Nanobody design against a bacterial DUF4031 domain

The site on this bacterial DUF4031 domain-containing protein posed a problem of mixed chemistry. Methionines and aromatic rings lay among acidic and basic side chains, so a binder had to cover greasy surface while accommodating charges of both signs. All structures and binding effects described here were computed, and none is an experimental finding.

Target sequence: MAVYVDRARHPFRGMMMCHMLADSLDELHAMALAIGMKREWFQPISTPHYDLDVELRAMAVERGAIEIDRKRTVQIIREWRKMKLRSADIPVRMI

Starting nanobody: QVQLQESGGGSVQPGGSLTLSCAASGYPLKGFIMGWFRQAPGKENEGVAAISRLGTRITYADSVKGRFTISRDNAKDTVYLRMNSLKPEDTAIYYCASYRFSISLGEEPDYWGQGTQVTVSS

Co-folded model of the target and the binder:
């Protein structure tokens, strides 16, 4: 159970961006909150993630996010896709 | 909701100094790139200074470089603008502002403060 950051290779408005991924939504959102991101910055479609610039990436790594390469990133994306194919919806705790 | 409140404005003679503060509430500042803008009477907004989340990258407008210093204290959720050697042309309403992902003074900020008046009178 971990939070991951890939390499900062996505240019955006003069910044280099990366993706922050996790094994679960709870871990992902907890890290985002811890580094000062707002929940509305969450990208839920495709693979759940947040977009980080190089400073946010460094803050996440300082708090224990694992730096990953492209191969590991693809593996994480595939695991999320497997979960979505097994379930129509992301689980919601409701009664 | 992020709320930004400036303070420290006032009147000063040319050559004087002022320090502006911007206090954030409702959300931690550490996740935002922060900046200062100003609007003089009859003029468009001008970006003055911006500072990255960790304070490692700082940008100034040419008109204030060497006279103004931006800094931040994330533990206090506060950004500062120390203004030295003030000139009459520095007279303006000064706004604190925050960005999600840009340190460029030309980009539109995501959140704005209320503004504080700085008057430099001869």
């Amino acid at each position: 159970m971990a939070v991951y950051v890939d390499r900062a290779r996505h240019p955006f408005r003069g910044m280099m961006m990366c993706h922050m991924l996790a094994d679960s939504l709870d871990e992902l959102h907890a890290m985002a909150l811890a580094i000062g991101m707002k929940r509305e910055w969450f990208q839920p479609i495709s693979t759940p993630h947040y977009d980080l610039d190089v400073e946010l990436r460094a803050m996440a790594v300082e708090r224990g996010a694992i730096e990953i390469d492209r191969k590991r990133t693809v593996q994480i994306i595939r695991e999320w896709r497997k979960m979505k194919l097994r379930s129509a919806d992301i689980p919601v705790r409701m009664i | 909701q992020v709320q930004l409140q400036e303070s420290g404005g006032g009147s000063v003679q040319p050559g004087g100094s002022l320090t502006l503060s911007c206090a954030a509430s409702g959300y931690p500042l550490k996740g935002f790139i922060m900046g200062w803008f100003r609007q003089a009477p009859g003029k468009e907004n001008e970006g003055v200074a911006a500072i990255s989340r960790l304070g490692t990258r700082i940008t100034y407008a040419d008109s204030v470089k060497g006279r103004f210093t931006i800094s931040r204290d994330n533990a206090k959720d506060t950004v500062y603008l120390r203004m030295n050697s003030l000139k009459p042309e520095d007279t303006a309403i000064y706004y604190c502002a925050s960005y999600r992902f840009s340190i460029s003074l030309g980009e539109e900020p995501d959140y704005w403060g209320q503004g504080t008046q700085v008057t430099v009178s001869s």

Numbering runs sequentially along each chain and follows no antibody scheme. Every mutation was in the nanobody, and each mutant was compared with the parent sequence, meaning the best design up to that point.

Arg100Leu replaced a CDR3 arginine that lay against the target's Trp41 and hydrogen-bonded to its backbone. The mutation appeared to compromise predicted binding. The mutant could not be placed reliably, so its contacts were unknown, but leucine lacks the reach and polar tip that this position may need.

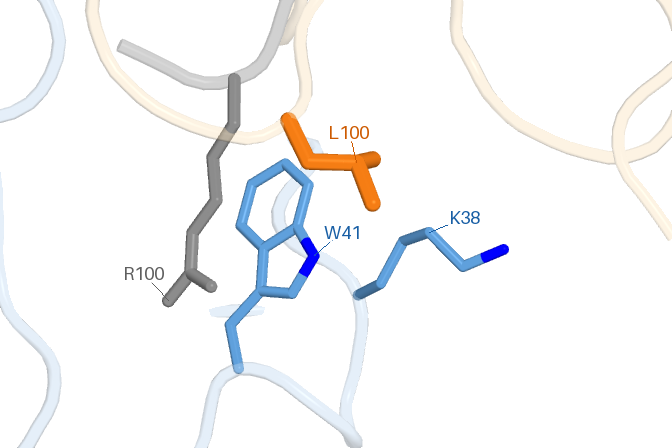
Arg100Leu overlaid on the parent's pose near target Lys38 and Trp41, with the old side chain gray, the new one orange and target residues blue. In every panel, a dashed line is a polar contact in that particular model; a bond that most other predictions lack is treated as absent in the text.

Phe32Ile removed a CDR1 ring that rested on the target's Lys38 and Trp41. The predicted effect was neutral, and the parent stayed. Ile32 only grazed target Gly36, while the binder's Phe101 and Glu107 gained packing and several other contacts lapsed. The ring seemed dispensable, perhaps because these shifts offset its loss.

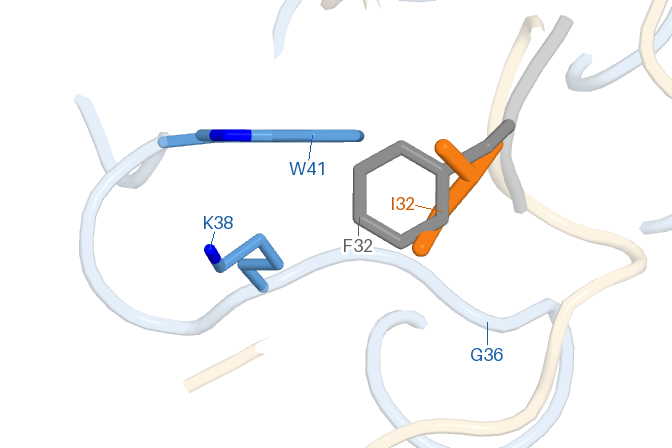
Phe32Ile beside target Gly36, Lys38 and Trp41.

Tyr27Thr shortened a CDR1 residue that covered the target's Gly36, Met37 and Lys38 and hydrogen-bonded to the Met37 backbone. The computed effect on binding was positive, and this mutant became the parent. Thr27 touched only Lys38, which the binder's framework Val2 now reached too. A smaller residue may have let this edge settle closer, although the contacts did not clearly explain the gain: binder Arg53 also lost its salt bridge to target Glu55.

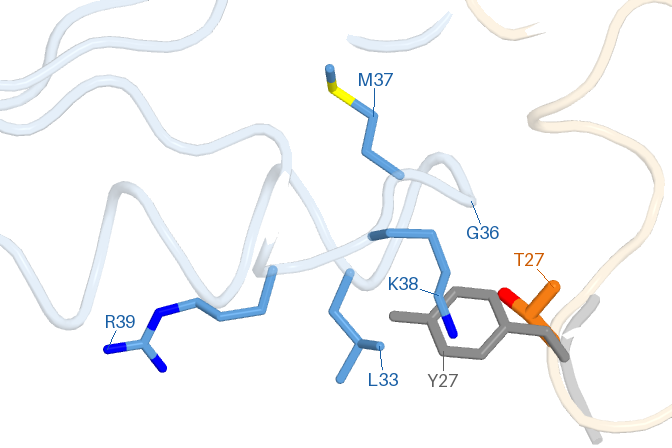
Tyr27Thr with target Gly36, Met37 and Lys38.

Thr56Trp altered a CDR2 residue that hydrogen-bonded to the target's Glu55. Predicted binding surpassed that of the parent, and the mutation was carried forward alongside Thr27. Trp56 spread over Val54, Glu55 and Ala58 of the target helix and bonded to Glu55 through its backbone. The broad indole probably buried nonpolar surface beyond threonine's reach without giving up polar contact with the acid.

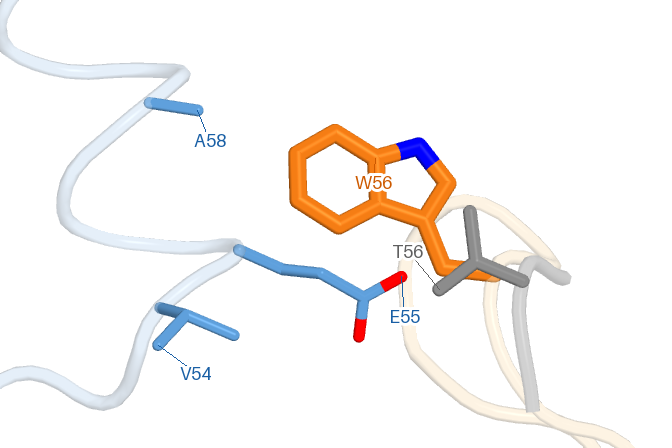
Thr56Trp against target Val54, Glu55 and Ala58.

Lys30Trp changed a CDR1 lysine that ran along the target's Ile35 and Gly36 and hydrogen-bonded to the Ala34 backbone. With this mutation, the binder was predicted to hold the target less tightly. Trp30 contacted all of those residues but made no hydrogen bond. A rigid, bulky ring may have fitted this helix end less well than a flexible chain.

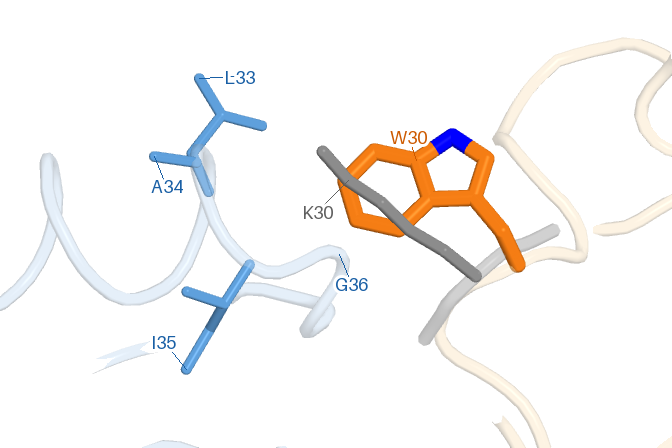
Lys30Trp next to target Ala34, Ile35 and Gly36.

Ser52Glu and Arg53Lys came together in CDR2. Ser52 had hydrogen-bonded to the target's Glu55, while Arg53 paired with target Asp53, bonded to Glu55 through its backbone and lay against Leu56 and Met59. In the models, the pair appeared to weaken binding. The nanobody adopted another pose, with Lys53 engaging target Gln43 and Asp51, and Glu52 resting on Met17, close to the like charge of Asp51. An acid facing Glu55 could have dislodged the loop, but the mutations were not separated.

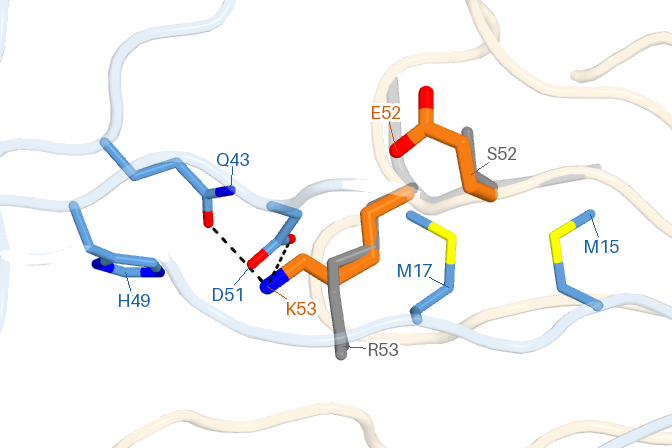
Ser52Glu and Arg53Lys near target Met17, Gln43 and Asp51, with the old binder laid onto the new pose.

Gly31Asp and Gly55Thr added side chains in CDR1 and CDR2, where Gly31 brushed the target's Ile35, Gly36 and Trp41 and Gly55 skimmed its Glu55. The predicted effect was strongly unfavorable. No dependable pose emerged. Either position might have lacked room or needed glycine's backbone freedom.

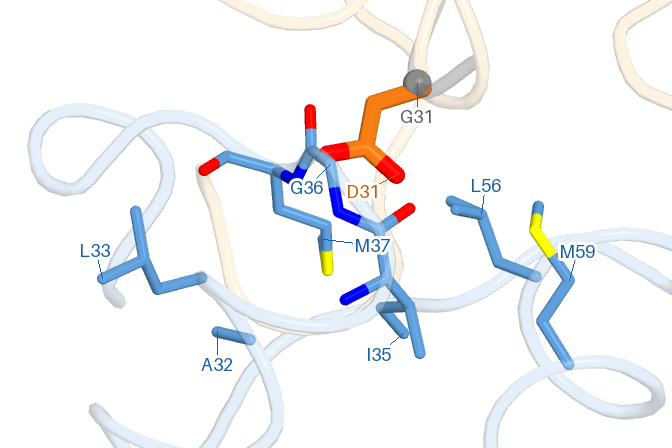
Gly31Asp overlaid on the parent's pose near target Ile35, Gly36 and Met37.

Trp56Gly stripped away the indole lying across the target's Val54, Glu55 and Ala58. The effect on modelled binding was sharply negative, and the complex lost any well-defined arrangement. Glycine offered neither tryptophan's surface nor threonine's hydroxyl, and it may also have loosened CDR2.

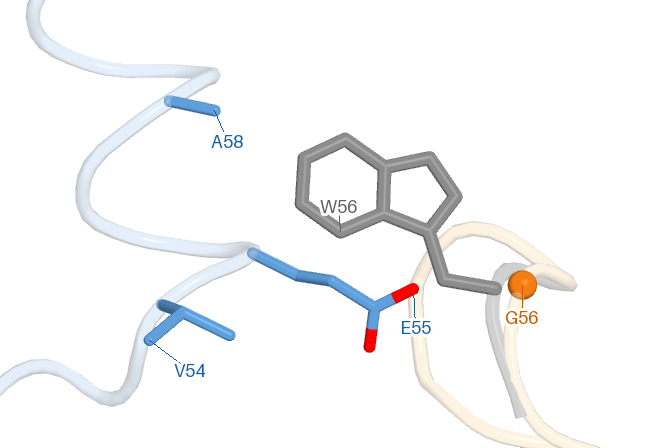
Trp56Gly overlaid on the parent's pose beside target Val54, Glu55 and Ala58.

Phe101Tyr added a hydroxyl to the CDR3 ring that sat on the target's Phe12 and Met17. Predicted binding resembled that of the parent, which was retained. Tyr101 kept those contacts, touched target Asp51 and hydrogen-bonded to its backbone. The new bond may only have repaid the cost of taking the hydroxyl out of water.

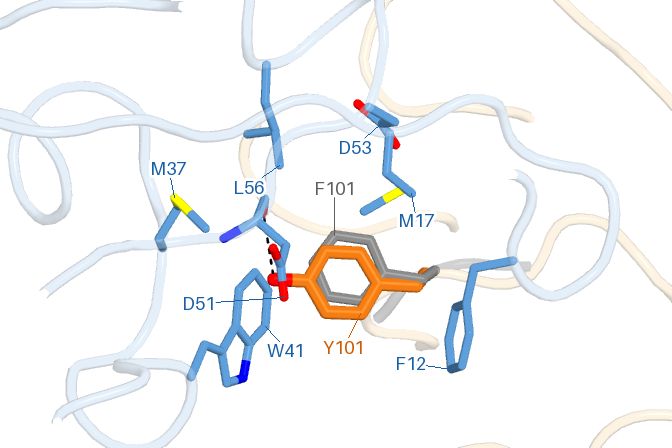
Phe101Tyr among target Phe12, Met17 and Asp51.

Gly31Ser made a small addition at the glycine beside the target's Ile35, Gly36 and Trp41. With it, the binder was expected to bind far less tightly. Ser31 hydrogen-bonded to the target's Gly36 backbone, but binder Phe32 left target Lys38, and binder Tyr111 lost its bond to target Glu40. Even a small side chain apparently disturbed the fit here, which suggested that Asp31 could have sufficed to spoil the earlier double mutant.

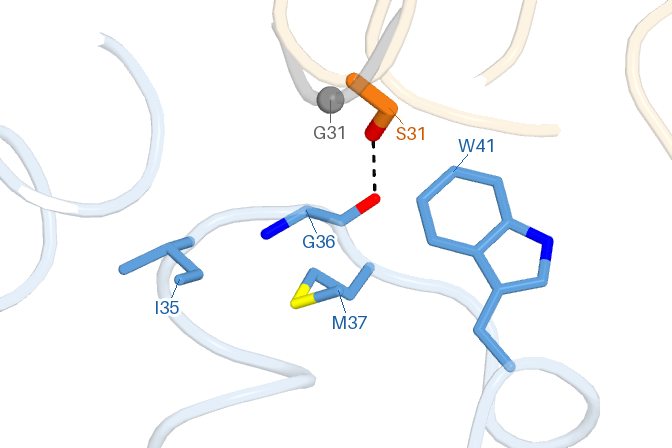
Gly31Ser with target Ile35, Gly36 and Trp41.

Ser52Asn and Phe101Gly changed both the serine bonded to the target's Glu55 and the ring on its Phe12 and Met17. Together they appeared to compromise predicted binding severely, leaving no trustworthy pose. Uncovering the hydrophobic patch was a plausible cause, though the asparagine could also have contributed.

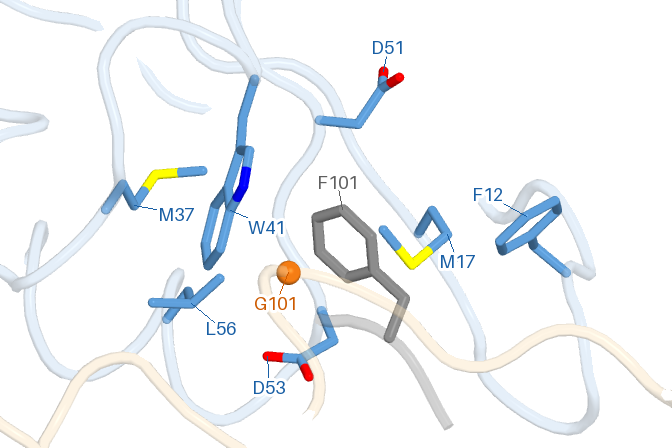
Phe101Gly overlaid on the parent's pose near target Phe12, Met17 and Trp41.

Trp56Met put a flexible hydrophobic chain in place of the ring covering the target's Val54, Glu55 and Ala58. The computed effect was unfavorable. Met56 touched only Glu55, and the backbone hydrogen bond was gone. Greasiness alone seemed insufficient, with tryptophan's breadth the likelier source of its advantage.

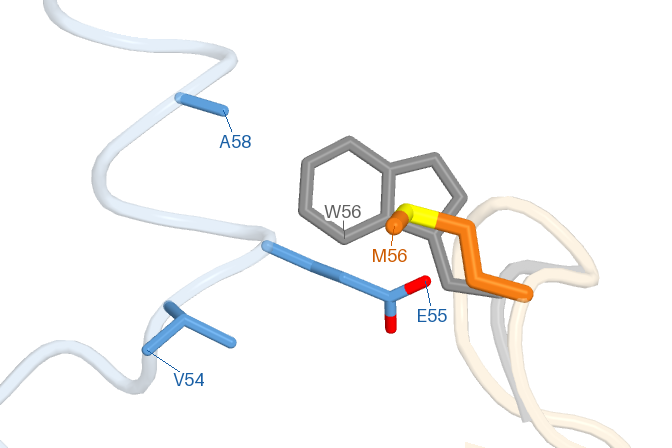
Trp56Met beside target Val54, Glu55 and Ala58.

Lys30Ile replaced the lysine that contacted the target's Ile35, Gly36 and Ala34 backbone. The effect on predicted binding was neutral, so the parent was unchanged. Ile30 leaned on target Met59 instead. Lysine's charge and hydrogen bond thus seemed replaceable, making size or shape the more likely trouble with tryptophan.

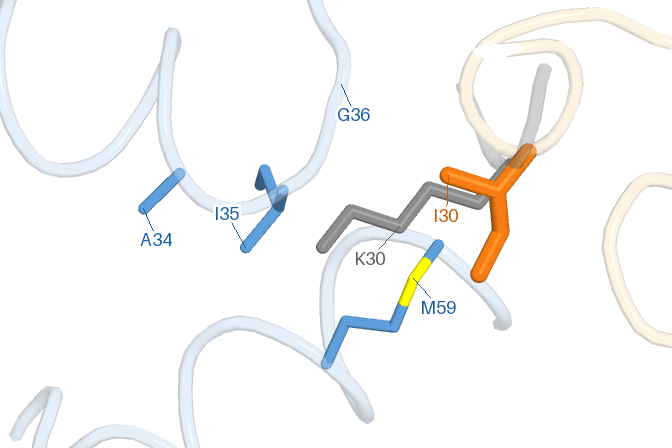
Lys30Ile near target Ala34, Ile35, Gly36 and Met59.

Phe101Ile exchanged the ring on the target's Phe12 and Met17 for a branched aliphatic group. Modelled binding trailed far behind that of the parent, and the binder found no convincing placement. Since tyrosine had been tolerated, this patch probably called for a flat aromatic face that isoleucine could not supply.

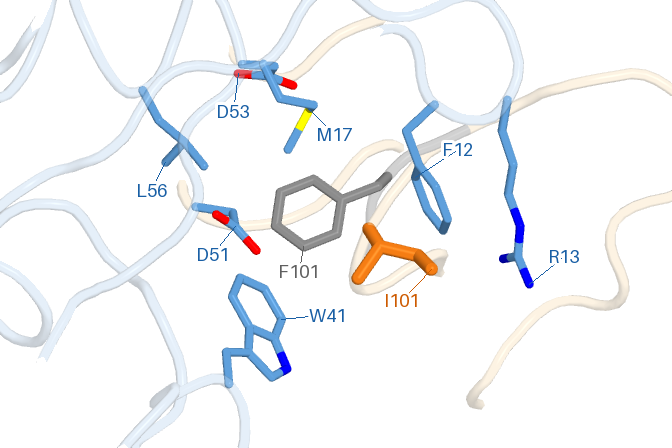
Phe101Ile overlaid on the parent's pose near target Phe12, Met17 and Trp41.

Ser52Phe and Arg53Pro replaced the CDR2 pair that held the target's Glu55 and Asp53. With both, the binder was predicted to bind much less tightly. It shifted to a different pose, where Phe52 lay on target Met15, Met17, Asp51 and Leu52, and Pro53 scarcely reached Gln43 and Asp51. Neither residue can donate a hydrogen bond from its side chain, and proline also lacks a backbone NH, so the grip on the acids was probably forfeited.

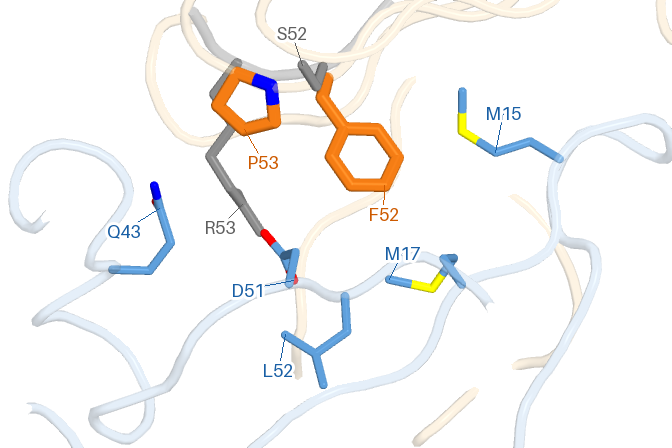
Ser52Phe and Arg53Pro near target Met15, Met17 and Asp51, with the old binder laid onto the new pose.

Phe32Met and Ser52Asp altered the ring on the target's Lys38 and Trp41 and the serine bonded to its Glu55. In the calculations, they appeared to damage binding badly, and no pose was credible. Because position 32 had accepted isoleucine in an earlier parent, repulsion between Asp52 and target Glu55 was the stronger suspect, although it was not tested alone.

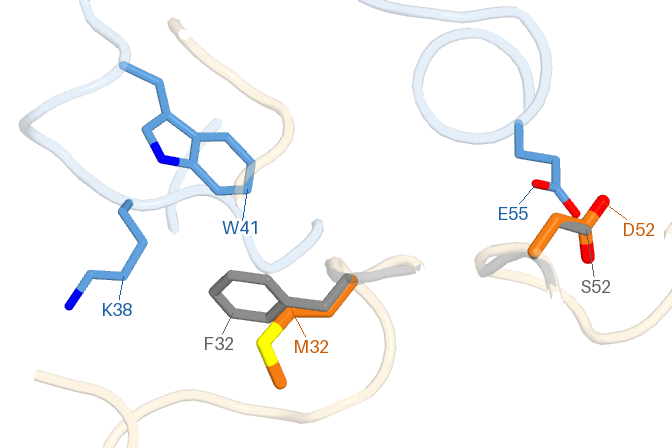
Phe32Met and Ser52Asp overlaid on the parent's pose near target Lys38, Trp41 and Glu55.

Arg100His changed an arginine that, in this parent, lay on the target's Trp41 and formed a salt bridge with Glu40. The predicted effect was unfavorable. His100 kept the Trp41 contact without the salt bridge. As with leucine, a shorter, largely uncharged residue probably could not combine packing with arginine's polar interactions.

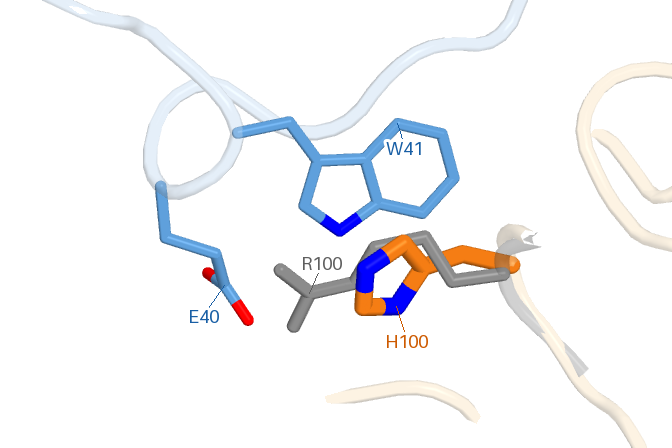
Arg100His with target Glu40 and Trp41.

Ser102Gly and Glu107Asp trimmed CDR3 near the target's Arg13, which Ser102 grazed and Glu107 held in a salt bridge. The effect on computed binding was positive, and the double mutant became the parent. Gly102 lightly touched target Arg13 and Met15, while Asp107 rested against Arg13 with no salt bridge. Smaller residues may have let the loop sit more comfortably, but the contacts offered little explanation, and neither mutation could be credited alone.

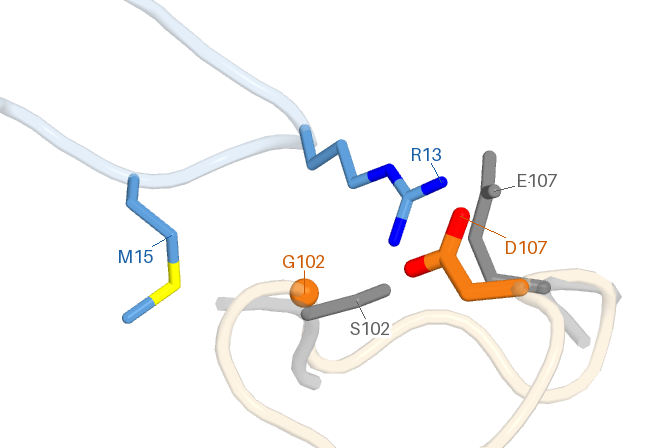
Ser102Gly and Glu107Asp beside target Arg13 and Met15.

Tyr111His replaced a CDR3 tyrosine that hydrogen-bonded to the target's Glu40. Predicted binding was comparable to that of the parent, which was kept. His111 made only glancing contact with target Lys38, suggesting that the peripheral hydrogen bond had contributed little.

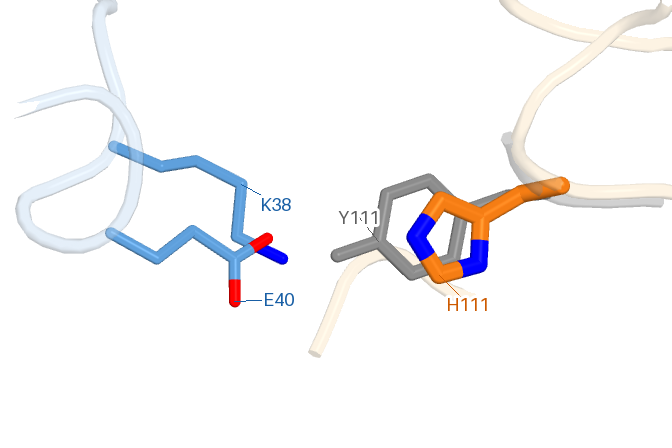
Tyr111His near target Lys38 and Glu40.

The best design overall carried Tyr27Thr, Thr56Trp, Ser102Gly and Glu107Asp. Its predicted binding was far better than that of the starting nanobody, and its interface was modelled with confidence.

Final sequence: QVQLQESGGGSVQPGGSLTLSCAASGTPLKGFIMGWFRQAPGKENEGVAAISRLGWRITYADSVKGRFTISRDNAKDTVYLRMNSLKPEDTAIYYCASYRFGISLGDEPDYWGQGTQVTVSS

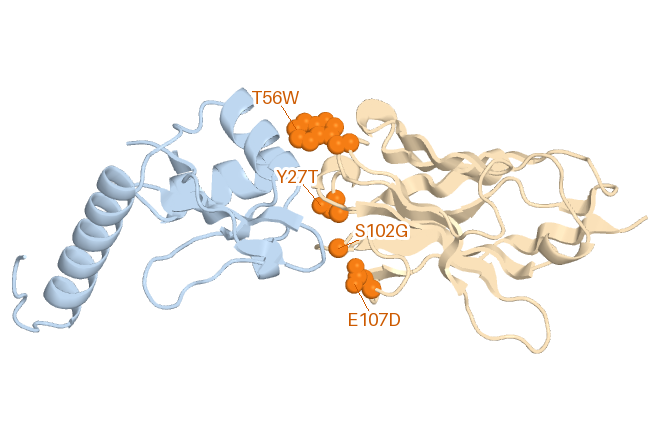
The final complex, with the target pale blue, the binder pale orange and the side chains that differ from the start shown as orange spheres.

The predictions favored aromatic cover on the target's nonpolar patches: tryptophan at binder position 56 over target Val54, Glu55 and Ala58, and phenylalanine or tyrosine at 101 over target Phe12 and Met17. They also favored arginine at 100 against target Trp41, glycine at 31 and the smaller threonine at 27, with Gly102 and Asp107 supported only as a pair. The binder's Ser52 and Arg53, together with the CDR2 backbone, held target Glu55 and Asp53, and every mutant that changed Ser52 fared worse, though always with a second mutation present. Positions 30, 32 and 111 each tolerated a substitution without gain.

The models argued against a side chain at binder position 31, tryptophan at 30, nonaromatic replacements at 56 or 101, shorter residues at 100 and, less certainly, an acid at 52. An added hydrogen bond did not by itself improve predicted binding, and this target seemed to reward fit and well-placed rings more.